Designing a minibinder against a DUF7226 domain-containing protein

The target is a DUF7226 domain-containing protein from Moraxellaceae, and the sequence used may represent just one domain of it. The site is a mostly helical surface that mixes hydrophobic and polar side chains. The binder has 63 residues and meets the target with two helices.

Target sequence: MSLETSDFLQADDINKVFRVVEAVSAGLITDEQIENYLGLNSKSRQGRYYRLAAEKIGLIINSENNASLTTTGQFFINSSLNERAILAQNLIASLPVFSQVISHFRGNIPININQLNSYFLSIYPGEASTAARRFSTFMNYIRYLGLPIH

Starting binder: QEIRAAEALLASLRANLSRFARYYARRGDSSEDDDDRAELYMRIIRRLLRFIREQRRPPPSRQ

Co-folded model of the target and the binder:
Amino acid sequence: MSLETSDFLQADDINKVFRVVEAVSAGLITDEQIENYLGLNSKSRQGRYYRLAAEKIGLIINSENNASLTTTGQFFINSSLNERAILAQNLIASLPVFSQVISHFRGNIPININQLNSYFLSIYPGEASTAARRFSTFMNYIRYLGLPIH
Amino acid sequence: QEIRAAEALLASLRANLSRFARYYARRGDSSEDDDDRAELYMRIIRRLLRFIREQRRPPPSRQ
């Protein structure tokens, strides 16, 4: 196992991750500007989780609170909505956490949710109580990928 | 290094297209939704190939 806790996304609403890319494309590049665009209260700093997710997925890069689009991000924003969904699924599926999950369950479809939960716990490097909270977010991404779960 | 980023994305899309095709083929069902996904993947791949070709176009003559 070589995963770190930072490999696990905390941004629950995947559509808000994509709205970060829209914000950056429109010139809203600081965490405060992005939080305002998303309609988030800046006191909680939740915009940071969405910016970090967009960054981890490879659509933006952030340096000293100044975000910009990557080449992939520019291609994404210039794509149709249907194409953006495919690109996003591809990028998420290629992240270490999801790549390992997809590889592990190849040939076991539909994926049993209890087995998925057990596997998630086995690869999460932090405390079990934290892993349980992160499983909910993880499942949002699994569902977004369209993997058959039963 | 825009070309390298686009080539990496292209390689990733081709790998995932193959991975998902095998994944859904094991279901043994109608593949209408699988055909739609494959078509979208191929449209994206063609756009990426065009982008890469355009980025490799030589700059205008130095003369």

All structures and effects described here are computed, with each outcome judged at a predicted interface rather than measured. Each variant carries one or more mutations in the binder and is compared with the parent, the best design so far.

What happens when the starting binder receives L9T, Y23E and R47Y? The modelled interaction gets much weaker, and no reliable pose emerges. In the parent, L9 on the first helix rests on target L87, Y23 lies against target I109, L147 and P148, and R47 on the second helix forms a salt bridge with target E83. The mutations remove hydrophobic surface and a positive charge together, so none can be blamed individually.

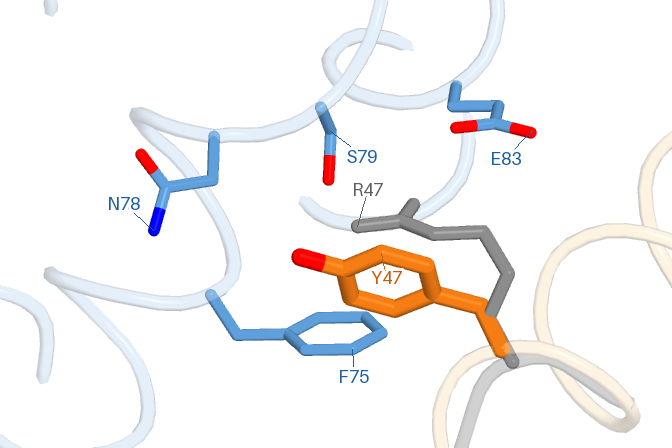
R47Y overlaid on the parent's pose near target F75, S79 and E83, with the old side chain gray, the new one orange and target residues blue. These views use one predicted model apiece and draw its polar contacts as dashes; the description keeps to bonds found in a majority of the models.

How does F51Y, on the second helix, fare? The predicted effect is neutral. F51 packs against target T71, whereas tyrosine only grazes it, and binder L9 picks up a contact with target T72. The added hydroxyl appears to be tolerated, but the parent is kept.

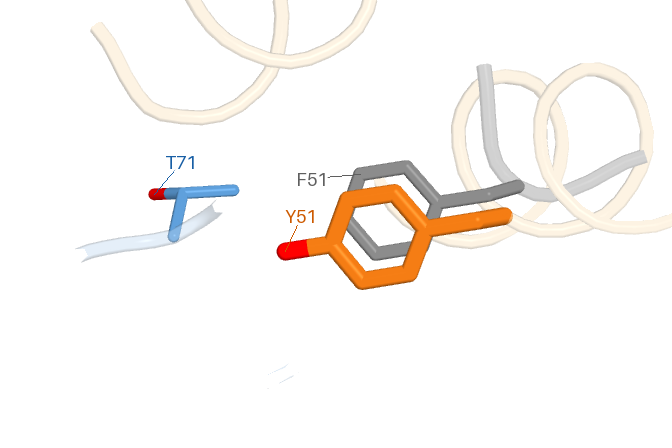
F51Y beside target T71.

What does R47Q do? The modelled interaction stays about the same. Glutamine keeps arginine's packing against target F75 but loses the hydrogen bond to S79 and the salt bridge to E83. Other contacts come and go, including a new hydrogen bond from binder Y41 to target N90. Either the charge matters little or these shifts compensate.

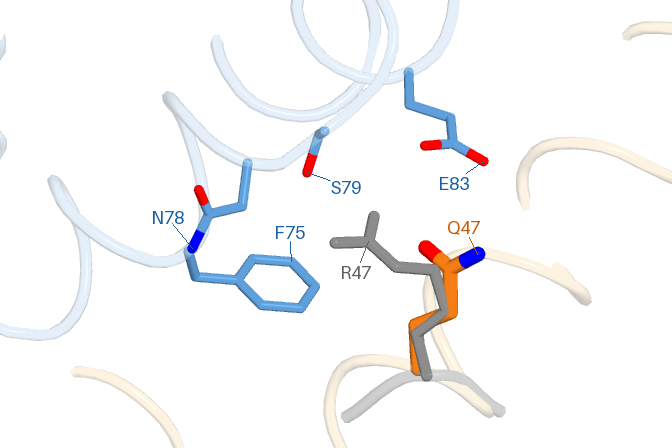
R47Q with target F75, N78, S79 and E83.

What follows from I44T, in the second helix? The modelled interaction gets stronger, and this variant becomes the parent. Isoleucine touches target E83, I86 and L87, while the smaller, more polar threonine keeps I86 and L87. The binder shifts: its E2 reaches target T70 and the backbone of T71, and its L9 reaches L91, while hydrogen bonds to target S94 and the N90 backbone disappear. Less bulk at 44 may let the helices settle more favorably.

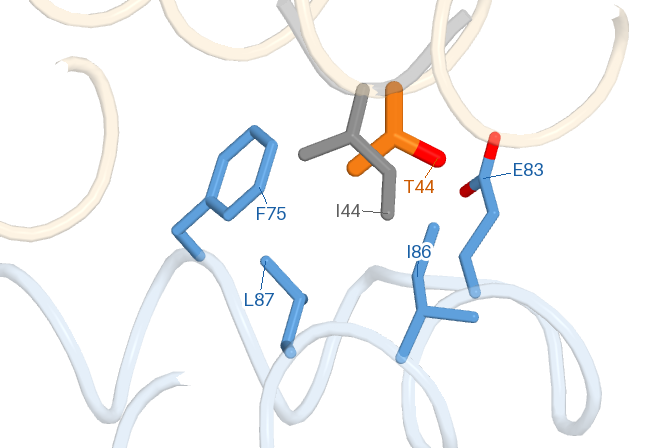
I44T among target F75, E83, I86 and L87.

On this parent, what is the result of L13F? The predicted effect is strongly negative, with no dependable pose. L13, on the first helix, lies against target N90. Phenylalanine is also hydrophobic, but its larger, rigid ring may not fit the space.

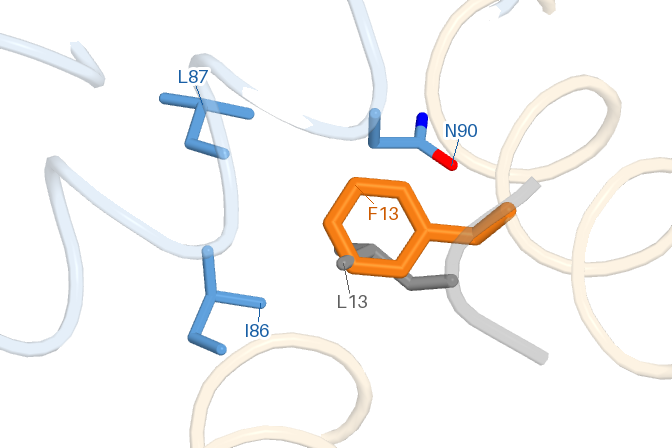
L13F near target I86, L87 and N90.

How do Y41L, T44R and R47W perform together? The modelled interaction becomes far weaker, and the binder cannot be placed with confidence. In the parent, Y41 hydrogen-bonds to target N90, T44 sits against I86 and L87, and R47 pairs with E83. A long, charged arginine seems ill suited to the hydrophobic surface facing 44, though the other mutations also remove polar bonding groups and could contribute.

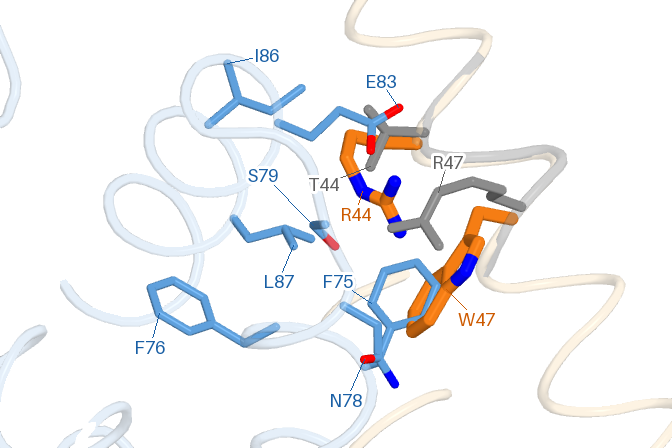
T44R and R47W overlaid on the parent's pose near target F75, E83, I86 and L87.

What about S12A, on the first helix? The predicted effect is negligible, and the parent stays. Serine hydrogen-bonds to target N90, while alanine only brushes N90 and S94. Binder R47 adds packing against target E83. The serine hydroxyl seems dispensable.

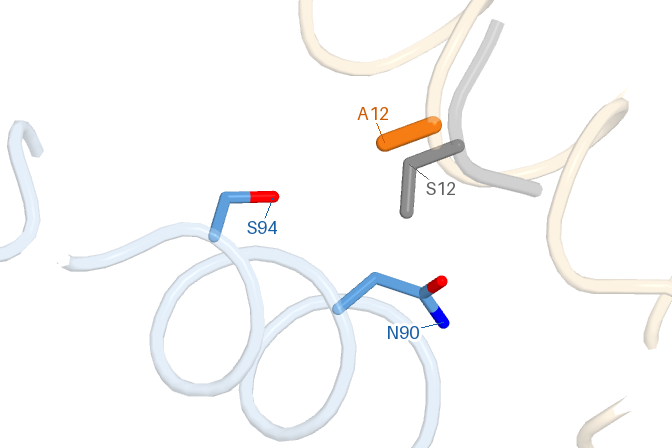
S12A beside target N90 and S94.

Does A15S make a difference? The modelled interaction is essentially unchanged. Neither side chain at this first-helix position keeps a steady contact with the target, which probably explains the indifference, although binder R47 again gains packing against target E83.

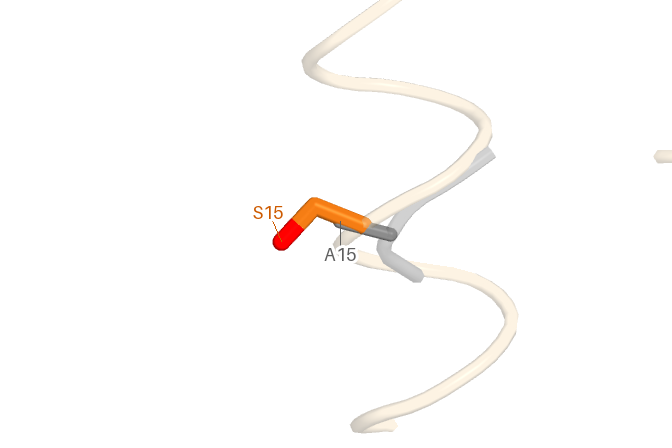
A15S, with no target residue close enough to be drawn.

What comes of combining L9F, L13F and L48Y? The predicted effect is large and negative, and no trustworthy pose remains. In the parent, these leucines meet target L87 and L91, N90, and F75, respectively. Aromatic rings may crowd the interface, but L13F causes a comparable loss alone, so this variant says little about positions 9 and 48.

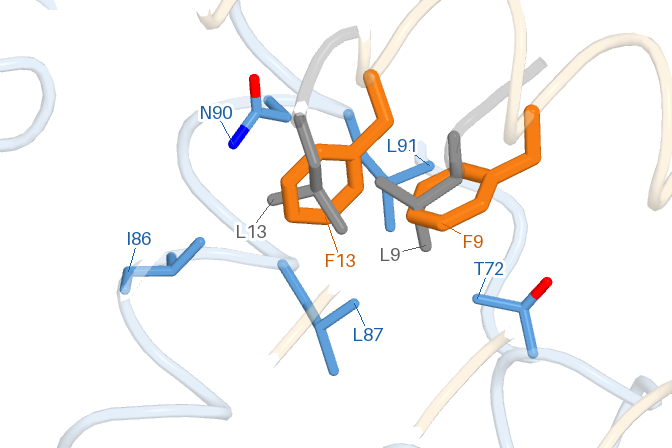
L9F and L13F near target T72, I86, L87, N90 and L91.

How does R47N compare with the parent? The modelled interaction holds roughly level. Asparagine still touches target F75, gives up S79, and replaces the salt bridge to E83 with a hydrogen bond. As with glutamine earlier, a neutral amide appears sufficient here. The parent retains arginine.

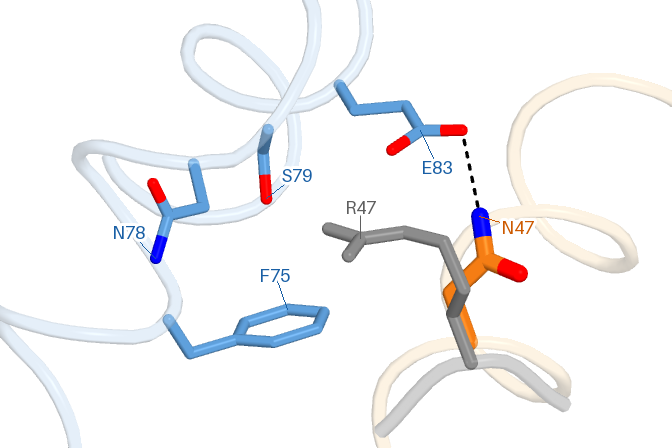
R47N with target F75, N78, S79 and E83.

What is the outcome of S12A, N16T and F51Y together? The predicted effect is positive, and all three mutations pass into the new parent. A12 gives up serine's hydrogen bond to target N90, while T16 hydrogen-bonds to N90 as asparagine did. Y51 keeps the ring's packing on target T71 and F75 and adds a hydrogen bond to the T71 backbone. That bond may help, as may the shorter side chain at 16. However, S12A and F51Y were each neutral alone, the latter on an earlier parent, and N16T is never isolated, so the gain belongs to the combination.

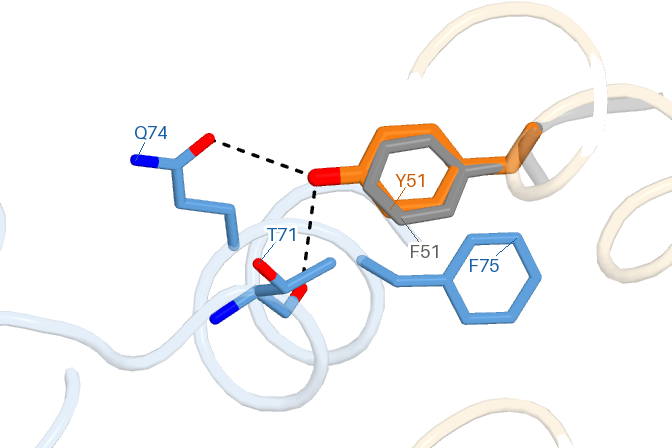
F51Y with target T71, Q74 and F75.

What does A25R bring? There is no appreciable change in the modelled interaction, and the mutation is not kept. Like alanine, arginine at this first-helix position makes no lasting target contact, so its charge presumably has little to act on.

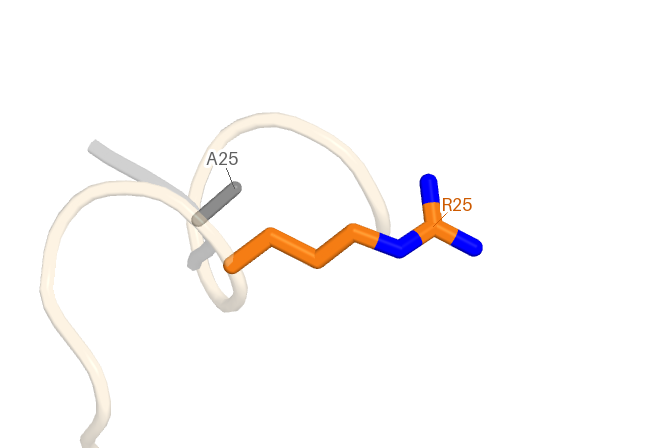
A25R, with no target residue near enough to be shown.

Where do E2K, A6S and R43Y lead? The modelled interaction gets much weaker, leaving the pose uncertain. In the parent, E2 touches target T70 and hydrogen-bonds to T71, A6 grazes T72, and R43 forms a salt bridge with E83. Lysine cannot accept hydrogen bonds as glutamate does, and tyrosine lacks arginine's charge. Either could matter, but the mutations are not separated.

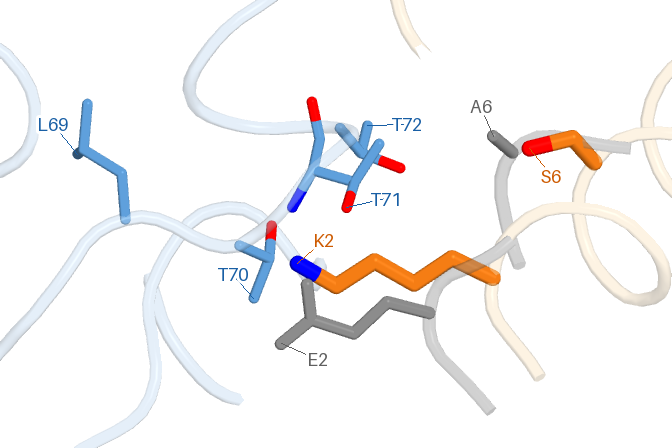
E2K and A6S overlaid on the parent's pose near target T70, T71 and T72.

What happens with L13V? The predicted effect is sharply negative, and no convincing pose is found. In this parent, L13 packs against target I86 and N90. Valine is shorter and less favorable in helices, so it may leave a gap or unsettle the binder. Given the phenylalanine result, hydrophobicity alone seems insufficient.

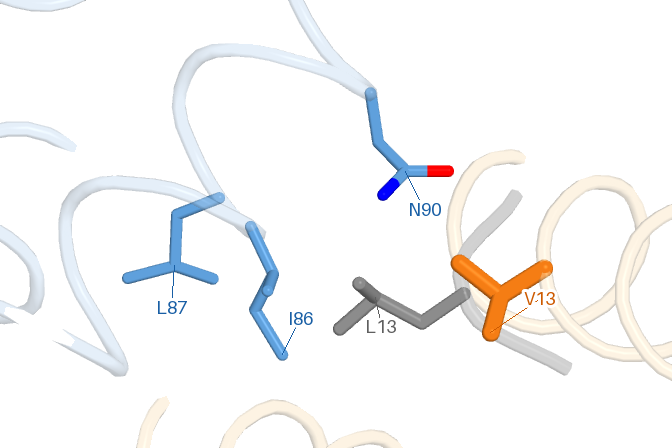
L13V overlaid on the parent's pose near target I86, L87 and N90.

How does the first helix respond to A5R, L9I and T16H? The modelled interaction is far weaker, with no reliable placement. In the parent, A5 just reaches target T72, L9 packs on L87 and L91, and T16 hydrogen-bonds to N90. Extra bulk at 5 or 16, or altered branching at 9, could disturb the fit, but the cause is unresolved.

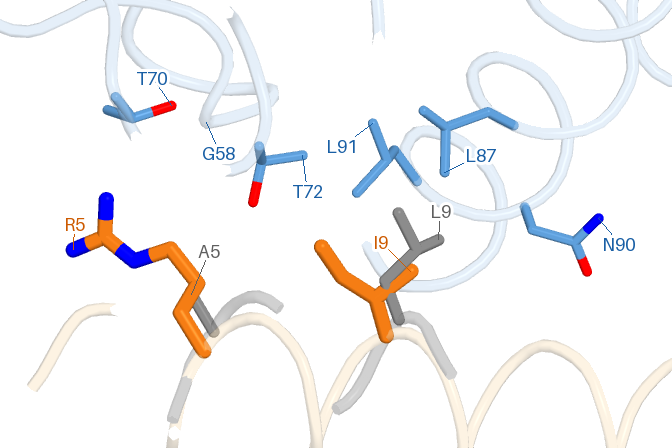
L9I and A5R near target T70, T72, L87 and L91.

And what of L13E? The predicted effect is heavily negative, again without a dependable pose. Glutamate puts a charge where leucine covers target I86 and N90, and burying it is probably costly. Together with phenylalanine and valine, it suggests that this position needs both leucine's shape and its nonpolar character.

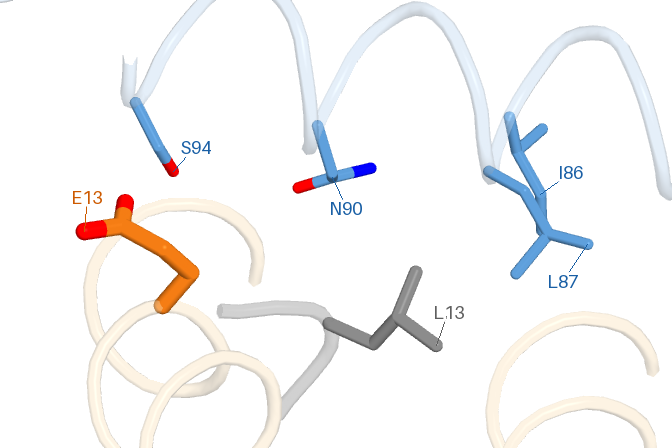
L13E overlaid on the parent's pose near target I86, L87, N90 and S94.

The best design carries S12A, N16T, I44T and F51Y. Its modelled interaction is much stronger than that of the starting binder, and its interface is predicted with confidence.

Final binder: QEIRAAEALLAALRATLSRFARYYARRGDSSEDDDDRAELYMRTIRRLLRYIREQRRPPPSRQ

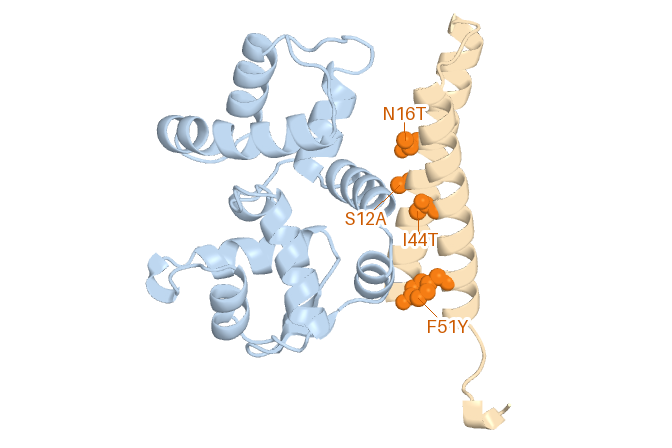
The final complex, with the target pale blue, the binder pale orange and side chains that differ from the start as orange spheres.

The predictions favor a binder that covers the target's hydrophobic F75, I86, L87 and L91 with closely fitting side chains. Leucine at binder position 13 is the clearest preference, and threonine does better than isoleucine at 44. Binder L9, L40 and L48 complete this packing, though their individual importance is untested.

Around that core, the favored design uses hydrogen-bonding side chains: binder T16 and Y41 meet target N90, while E2 and Y51 meet T71. Binder R43 and R47 pair with target E83, although neutral amides serve about as well at 47. Positions 12, 15 and 25 tolerate the substitutions tried. The predictions argue against phenylalanine, valine or glutamate at 13 and, less certainly, against adding several bulky side chains to the contact face or removing the polar groups at 2 and 43 together.